Side-chain replacements in a nanobody directed at TonB

A phenylalanine on a β-strand anchors the site studied here on the energy transducer TonB from Xanthocytophaga flavus. The binder is a 116-residue nanobody. All structures and binding effects are model predictions, and experiments might show something different.

Target sequence: MPEFPGGVQAMHSFFKKNLQWPSNKTDIGGVVFVNFLIKPDGSIVEPGIAKGLTPDFDAEAIRVIKLMPNWIYPENPDETQLQGMRCSLPIRFSQK

Starting nanobody: QVQLQESGGGLVQPGGSLRLSCAASGDVSSIVLMGWYRQSPGKQRELVATITDDGSTHHVYSVKGRFTISRENAKNAWYLQMNSLKPEDTGVYYCHALSESALFSWGQGTQVTVSS

Here is the predicted structure of the unmutated complex.
Amino acid sequence: MPEFPGGVQAMHSFFKKNLQWPSNKTDIGGVVFVNFLIKPDGSIVEPGIAKGLTPDFDAEAIRVIKLMPNWIYPENPDETQLQGMRCSLPIRFSQK
Amino acid sequence: QVQLQESGGGLVQPGGSLRLSCAASGDVSSIVLMGWYRQSPGKQRELVATITDDGSTHHVYSVKGRFTISRENAKNAWYLQMNSLKPEDTGVYYCHALSESALFSWGQGTQVTVSS
Repeated sequence: MPEFPGGVQAMHSFFKKNLQWPSNKTDIGGVVFVNFLIKPDGSIVEPGIAKGLTPDFDAEAIRVIKLMPNWIYPENPDETQLQGMRCSLPIRFSQK
Repeated sequence: QVQLQESGGGLVQPGGSLRLSCAASGDVSSIVLMGWYRQSPGKQRELVATITDDGSTHHVYSVKGRFTISRENAKNAWYLQMNSLKPEDTGVYYCHALSESALFSWGQGTQVTVSS
């Protein structure tokens, strides 16, 4: 399974730094579930919404997914890795 | 970690129906999203449907009205009811689980073939 460089804690720090509340309105937050393809070289392509929340939150989740660094495959990917691996993440929006 | 096992695939004529099942074991209480994806030869896996732990669902446009994702909490099982099947629905169907901590798992896949 590929992983964010630096692991889960680095990934949480990345989202904390880059994720923005999409409007000035007082909305109840929630979770946007995204998916994307990780190519064999670790690059992120085909970002999409697996289960959305609102158009504004969905757009922000996609924006931040596009900012991710290349992910890292463990080692020695076999022939099944030629197409890459589709992954998903929960993107949590909470007020403040 | 979560282990997933699909079942229910097979050969069916156009217009027919199949029900896919996904049984989960391991740290099942951590799952926040389950999904079904499918893959045709030479193509990438594509999303079909998802269901969150609160029961909310999403189906992609090409299957909306024909496929229904559902959950049976007591059995740690998820289903994809597939009606009005078309040749375009042919592929390997994979169950997918995503945890609160952003760990995810795939099943081994089950073949669905719709041919006339």

Numbering runs sequentially along each chain and follows no antibody scheme. At the start, binder residues from all three CDR loops gather around target Phe33, while the framework meets target Asn35, Leu37, Ala50 and Arg86. Every replacement is made in the parent, meaning the best binder so far.

Trial 1. Thr50Gly alters a CDR2 residue that rests on target Ala50 and hydrogen-bonds to its backbone, and His96Tyr alters a CDR3 residue bonded to target Ser88. Against the parent, the pair is predicted to leave a much poorer binder. No reliable pose emerges. Losing the threonine hydroxyl or crowding the serine could be responsible.

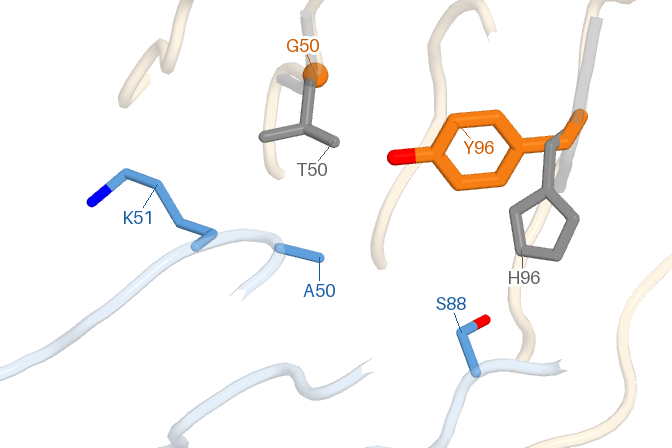
Thr50Gly and His96Tyr on the parent's pose near target Ala50, Lys51 and Ser88, with old side chains gray, new ones orange and target residues blue. Throughout, dashed lines are the polar contacts of just the one model drawn; a bond that most other predictions lack is treated as absent in the text.

Trial 2. Ser56Glu (CDR2) and Ser101Tyr (CDR3) replace serines that only graze target Lys51 and Val8, respectively. On this prediction, binding would be far weaker. The placement is uncertain, and such light original contacts do not explain the loss.

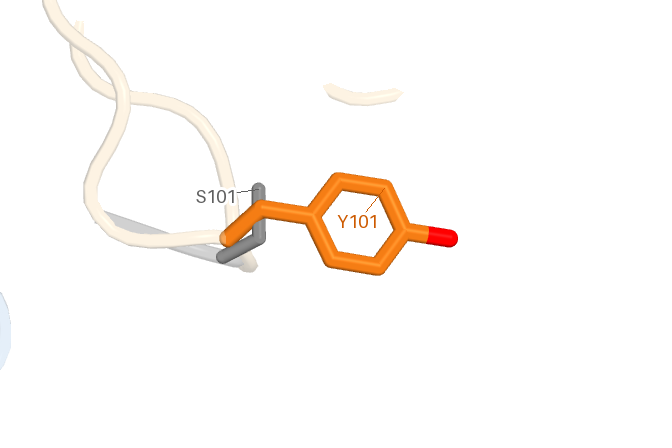
Ser101Tyr on the parent's pose, with no target residue close enough to draw.

Trial 3. Val32Asp changes a CDR1 residue lying against target Phe33, and Phe104Asn changes a CDR3 residue against target Met1 and Cys87. As a result, predicted affinity increases greatly, and the variant becomes the parent. Asp32 still meets the target ring and forms a salt bridge with target Arg92. Asn104 keeps both earlier contacts and hydrogen-bonds to the backbone of target Ser88, although binder His96 loses its bond to that residue. An amide suits the unpaired backbone groups of a strand, but either replacement could account for the gain.

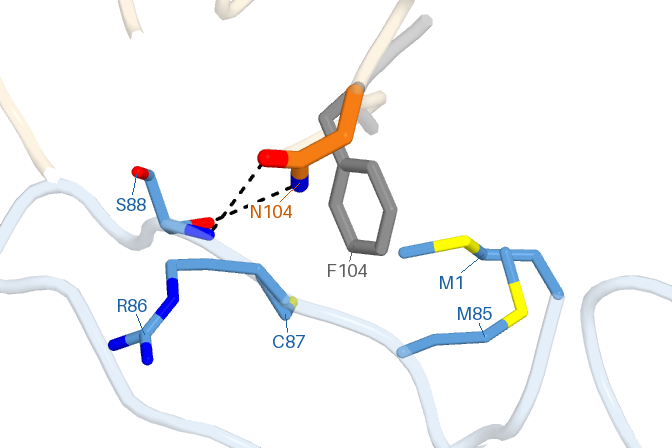
Phe104Asn with target Met1, Arg86, Cys87 and Ser88.

Trial 4. Thr50Phe and Ser56Asn alter the CDR2 residues beside target Ala50 and Lys51. The pair seems to hurt predicted binding badly, and the model settles on no pose. Phenylalanine cannot make the threonine's hydrogen bond and may be too bulky so near the target backbone.

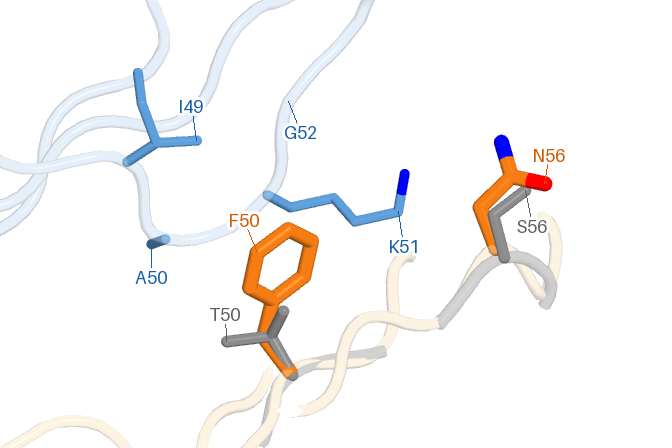
Thr50Phe and Ser56Asn on the parent's pose beside target Ile49 through Gly52.

Trial 5. Thr50Ser removes a methyl group beside target Ala50, while Ser56Thr adds one near target Lys51. The predicted change in binding is a decrease. Ser50 keeps the backbone hydrogen bond but no longer packs against the alanine. Thr56 gains contact with the lysine, and binder Trp106 loses contact with target Arg86. The methyl of Thr50 may therefore matter alongside its hydroxyl, though its effect is not isolated.

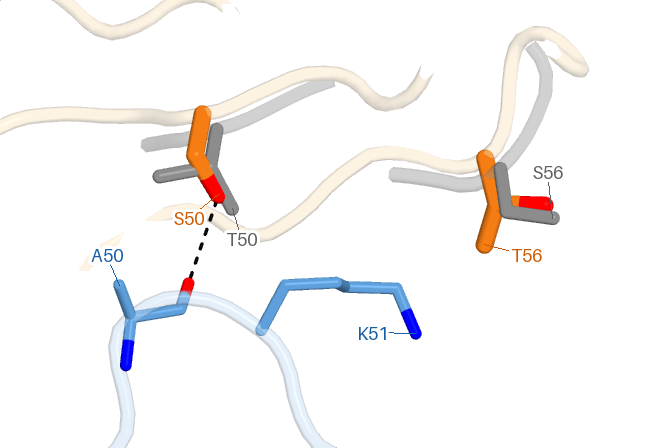
Thr50Ser and Ser56Thr with target Ala50 and Lys51.

Trial 6. Thr57Leu (CDR2) and Ser99Gly (CDR3) replace residues that brush target Lys51 and Pro90. The variant is predicted to be much the weaker binder, with no dependable pose. The contacts offer no explanation, although glycine might loosen the loop.

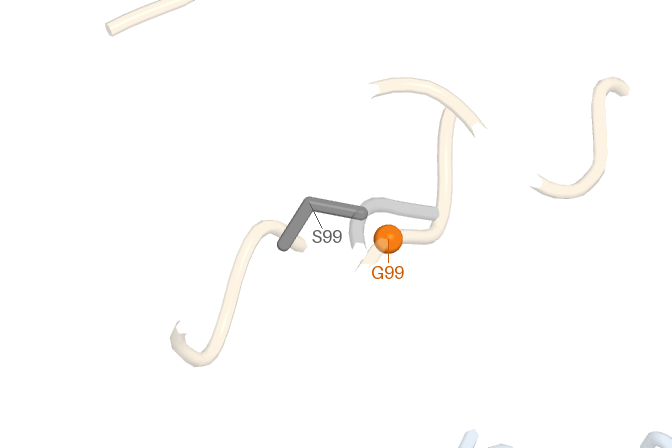
Ser99Gly on the parent's pose, with no target residue within drawing range.

Trial 7. Leu98Ile changes the CDR3 residue nestled among target Phe33, Ser88, Leu89 and Pro90, and Asn104Ser shortens the one bonded to the target Ser88 backbone. Against the parent, a far poorer binder is predicted. Its position is unresolved. Isoleucine branches nearer the main chain and may fit less well, while serine may fall short of the strand.

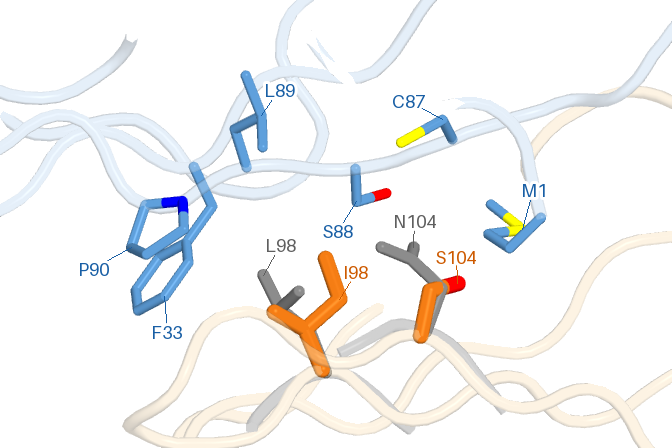
Leu98Ile and Asn104Ser on the parent's pose, facing target Met1, Phe33 and Cys87 through Pro90.

Trial 8. Leu33Met (CDR1) and Thr52Trp (CDR2) replace two residues that touch target Phe33, the second also touching target Lys51. On this prediction, binding would be much weaker. Both keep their contacts and Trp52 reaches target Ala50, but the nanobody shifts. Binder Asp54 and Ser56 gain polar contacts with target Lys51, and binder Gln44 meets target Gln83. Meanwhile, framework Tyr37, Arg45 and Leu47 lose interactions with target Asn35, Arg86 and Ala50, respectively. The bulky indole may lever the framework away, at a cost the new contacts do not repay.

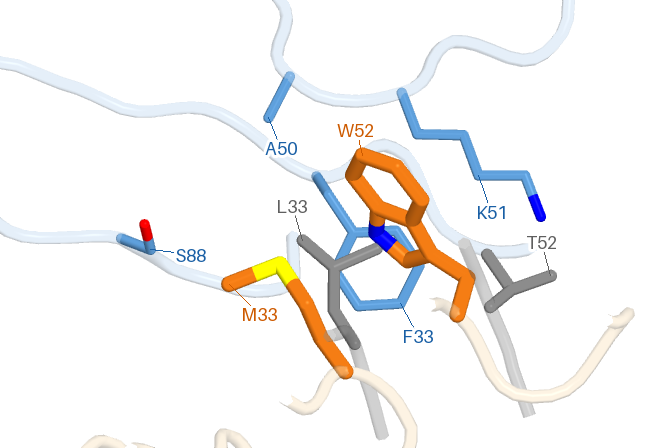
Thr52Trp and Leu33Met with target Phe33, Ala50, Lys51 and Ser88.

Trial 9. Asp32Trp replaces the residue that meets target Phe33 and Arg92, and Glu100Asp shortens a CDR3 residue now only skimming target Pro90 and Arg92. Predicted affinity decreases sharply, and no pose is trustworthy. Tryptophan gives up the salt bridge and may be too large for this position.

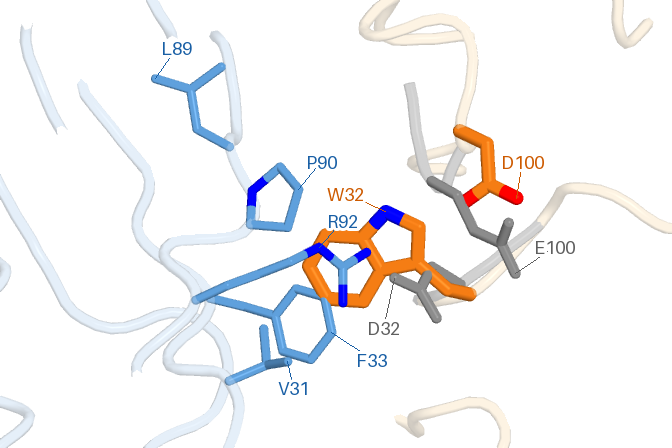
Asp32Trp and Glu100Asp on the parent's pose near target Phe33, Pro90 and Arg92.

Trial 10. Thr50Ser trims the residue against target Ala50, and Asn104Asp puts a charge beside target Ser88. The pair appears very harmful to predicted binding, leaving the pose uncertain. The Ser50 variant in trial 5 fared less badly, which casts suspicion on Asp104. Its carboxylate cannot donate a hydrogen bond as the amide can.

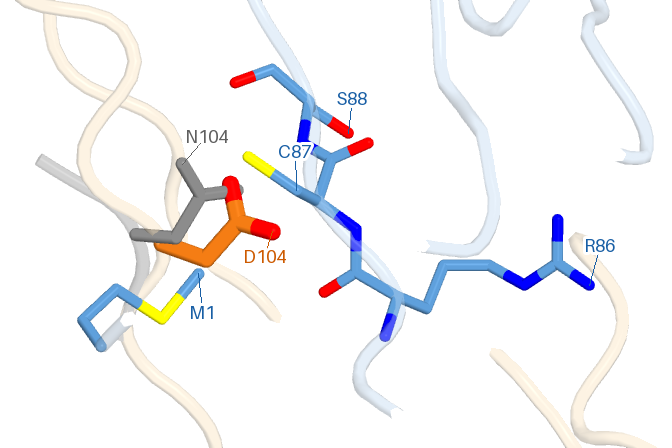
Asn104Asp on the parent's pose with target Met1 and Arg86 through Ser88.

Trial 11. Asp32Ile replaces the acid that touches target Phe33 and pairs with target Arg92, while Glu100Arg reverses a charge at the fringe of target Pro90 and Arg92. The predicted change in binding is an increase, and this variant becomes the parent. Ile32 lies against both target Phe33 and Pro90, whereas Arg100 only grazes the proline. The salt bridge is thus dispensable. Better nonpolar packing is a plausible cause, though the arginine may contribute.

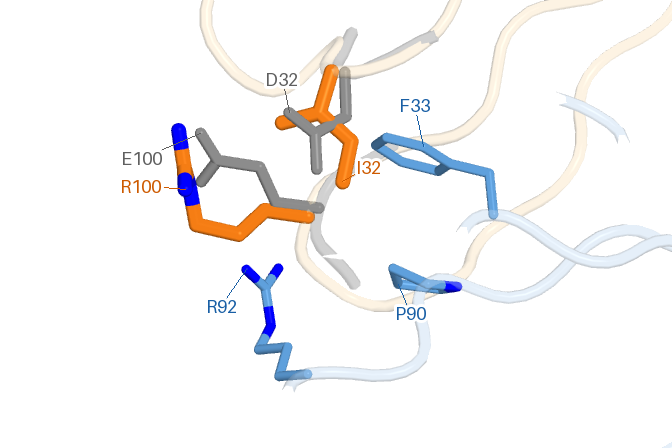
Asp32Ile and Glu100Arg with target Phe33, Pro90 and Arg92.

Trial 12. Leu33Ile reshapes a residue on target Phe33, and Ser56Thr enlarges one near target Lys51. Compared with the parent, this is predicted to be a far weaker binder, and it cannot be placed with confidence. Thr56 was compatible with a defined pose in the earlier parent, so the altered branching at binder position 33 is the likelier problem.

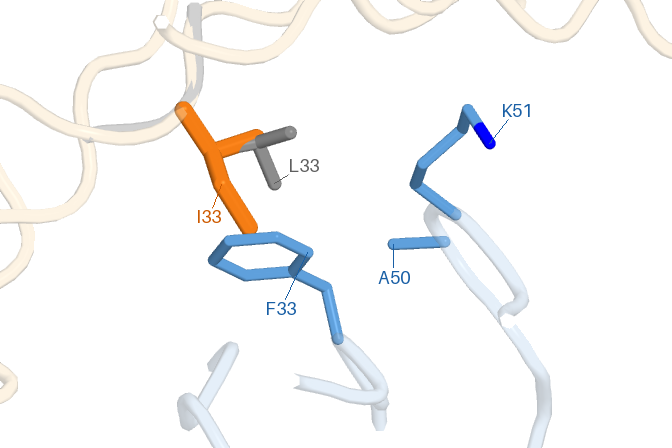
Leu33Ile on the parent's pose beside target Phe33, Ala50 and Lys51.

Trial 13. Leu33Pro and Leu98Ile replace two leucines that flank target Phe33. The pair is predicted to leave a much poorer binder, with no reliable pose. Both may disturb packing around the ring, and proline also removes a backbone hydrogen-bond donor that the nanobody fold may need.

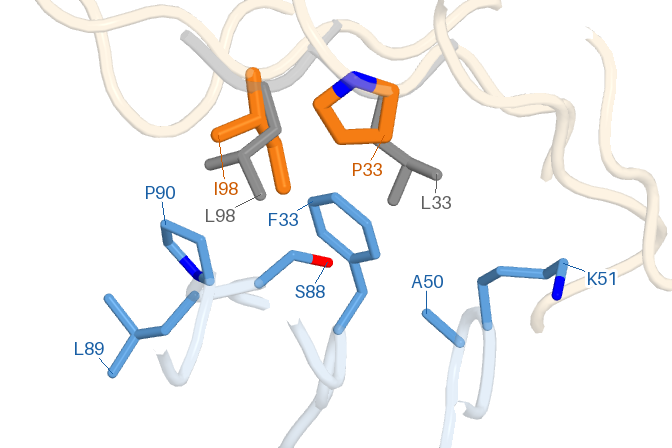
Leu98Ile and Leu33Pro on the parent's pose around target Phe33, Ala50 and Pro90.

Trial 14. His58Tyr changes a CDR2 residue resting on target Lys51, and Arg100Phe changes one brushing target Pro90. On this prediction, binding would weaken greatly. Tyr58 only skims target Ile49, Ala50 and Lys51, Phe100 finds no lasting partner, and binder Tyr37 loses its bond to target Asn35. The larger rings apparently supply no packing to offset these losses.

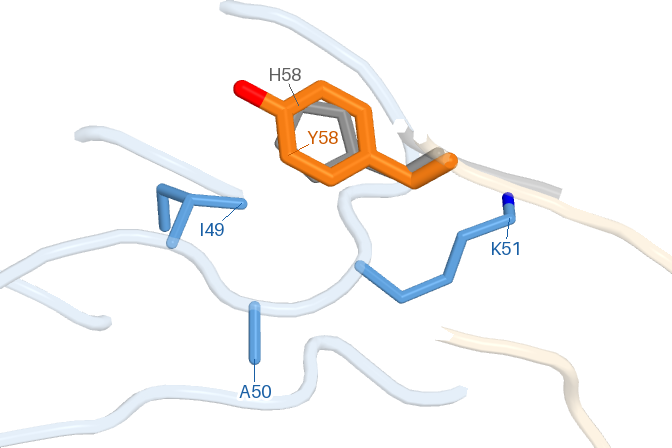
His58Tyr with target Ile49, Ala50 and Lys51.

Trial 15. Thr50Leu alters the residue bonded to target Ala50, and Leu98Pro alters the one between target Phe33 and Pro90. Predicted affinity falls steeply, and the pose is unresolved. Leucine has no hydroxyl, and proline probably cannot fill the space that Leu98 occupies.

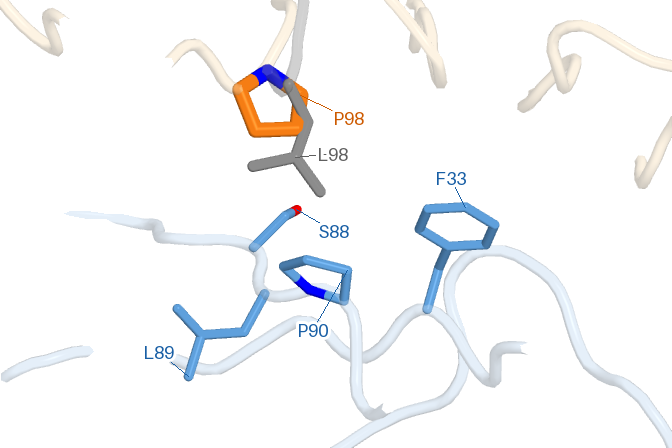
Leu98Pro on the parent's pose with target Phe33, Ser88, Leu89 and Pro90.

Trial 16. Ile32Arg and Leu98Arg replace two residues that each contact target Phe33 and Pro90. The pair seems to damage predicted binding severely, and no convincing pose appears. Two long, positive side chains are probably ill-suited to a nonpolar patch bordered by target Arg92.

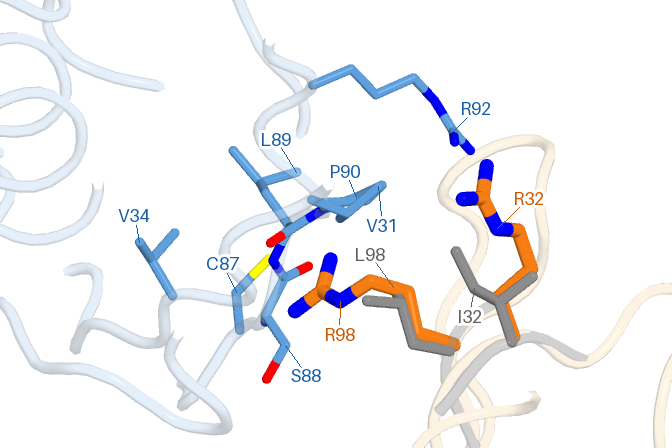
Leu98Arg and Ile32Arg on the parent's pose near target Val31, Ser88, Pro90 and Arg92.

Trial 17. Leu33Gln makes a contact with target Phe33 polar, while Asn104Leu makes a contact with target Ser88 nonpolar. The predicted change is a large decrease in binding, with uncertain placement. Glutamine may pack less well on the ring, and leucine cannot reproduce the asparagine's hydrogen bond.

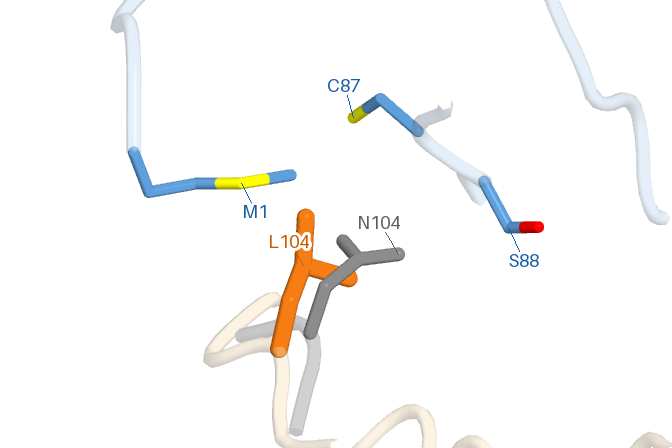
Asn104Leu on the parent's pose with target Met1, Cys87 and Ser88.

Trial 18. Thr50Met and Asn104Gly replace residues that bond to the target backbone at Ala50 and Ser88. The variant is predicted to be the weaker binder by a wide margin, and it lacks a dependable pose. Neither new side chain can form those bonds, which may explain the result.

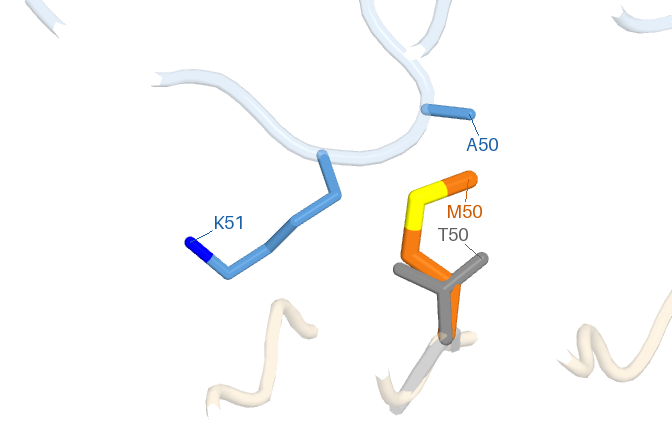
Thr50Met on the parent's pose beside target Ala50 and Lys51.

The best design overall comes from trial 11 and differs from the start by Val32Ile, Glu100Arg and Phe104Asn. It is predicted to bind far better than the starting nanobody, and its interface is modelled with confidence.

Final nanobody: QVQLQESGGGLVQPGGSLRLSCAASGDVSSIILMGWYRQSPGKQRELVATITDDGSTHHVYSVKGRFTISRENAKNAWYLQMNSLKPEDTGVYYCHALSRSALNSWGQGTQVTVSS

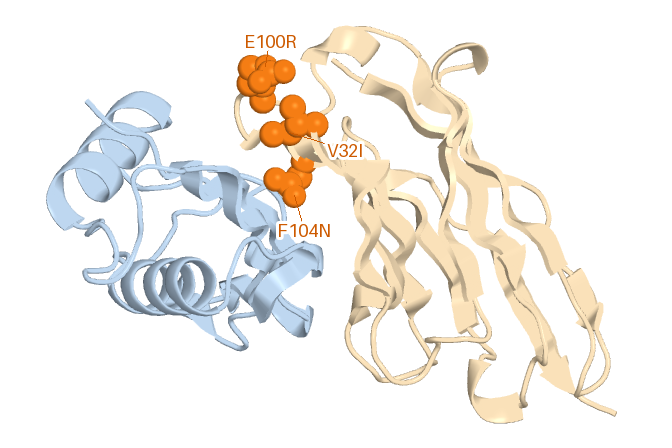
The final complex, with the target pale blue, the binder pale orange and side chains that differ from the start as orange spheres.

Because the replacements come in pairs, preferences at single positions remain inferences. The predictions favor medium-sized aliphatic side chains around target Phe33 and Pro90, namely Ile32, Leu33 and Leu98 in the binder. They also favor compact, neutral polar groups that reach the target backbone, with binder Thr50 at target Ala50 and binder Asn104 at target Ser88. Binder Thr52 and His58 rest on target Lys51, and a salt bridge to target Arg92 is not required.

The framework carries the rest of the interface. Binder Tyr37 bonds to target Asn35 and Ser88, Gln44 to target Gln83, and the Arg45 backbone to target Arg86, while binder Leu47 and Trp106 lie against target Ala50 and Arg86. The predictions favor keeping these contacts and avoiding tryptophan at binder positions 32 and 52, altered branching, proline or charge at the two leucines, and any departure from Thr50 or Asn104.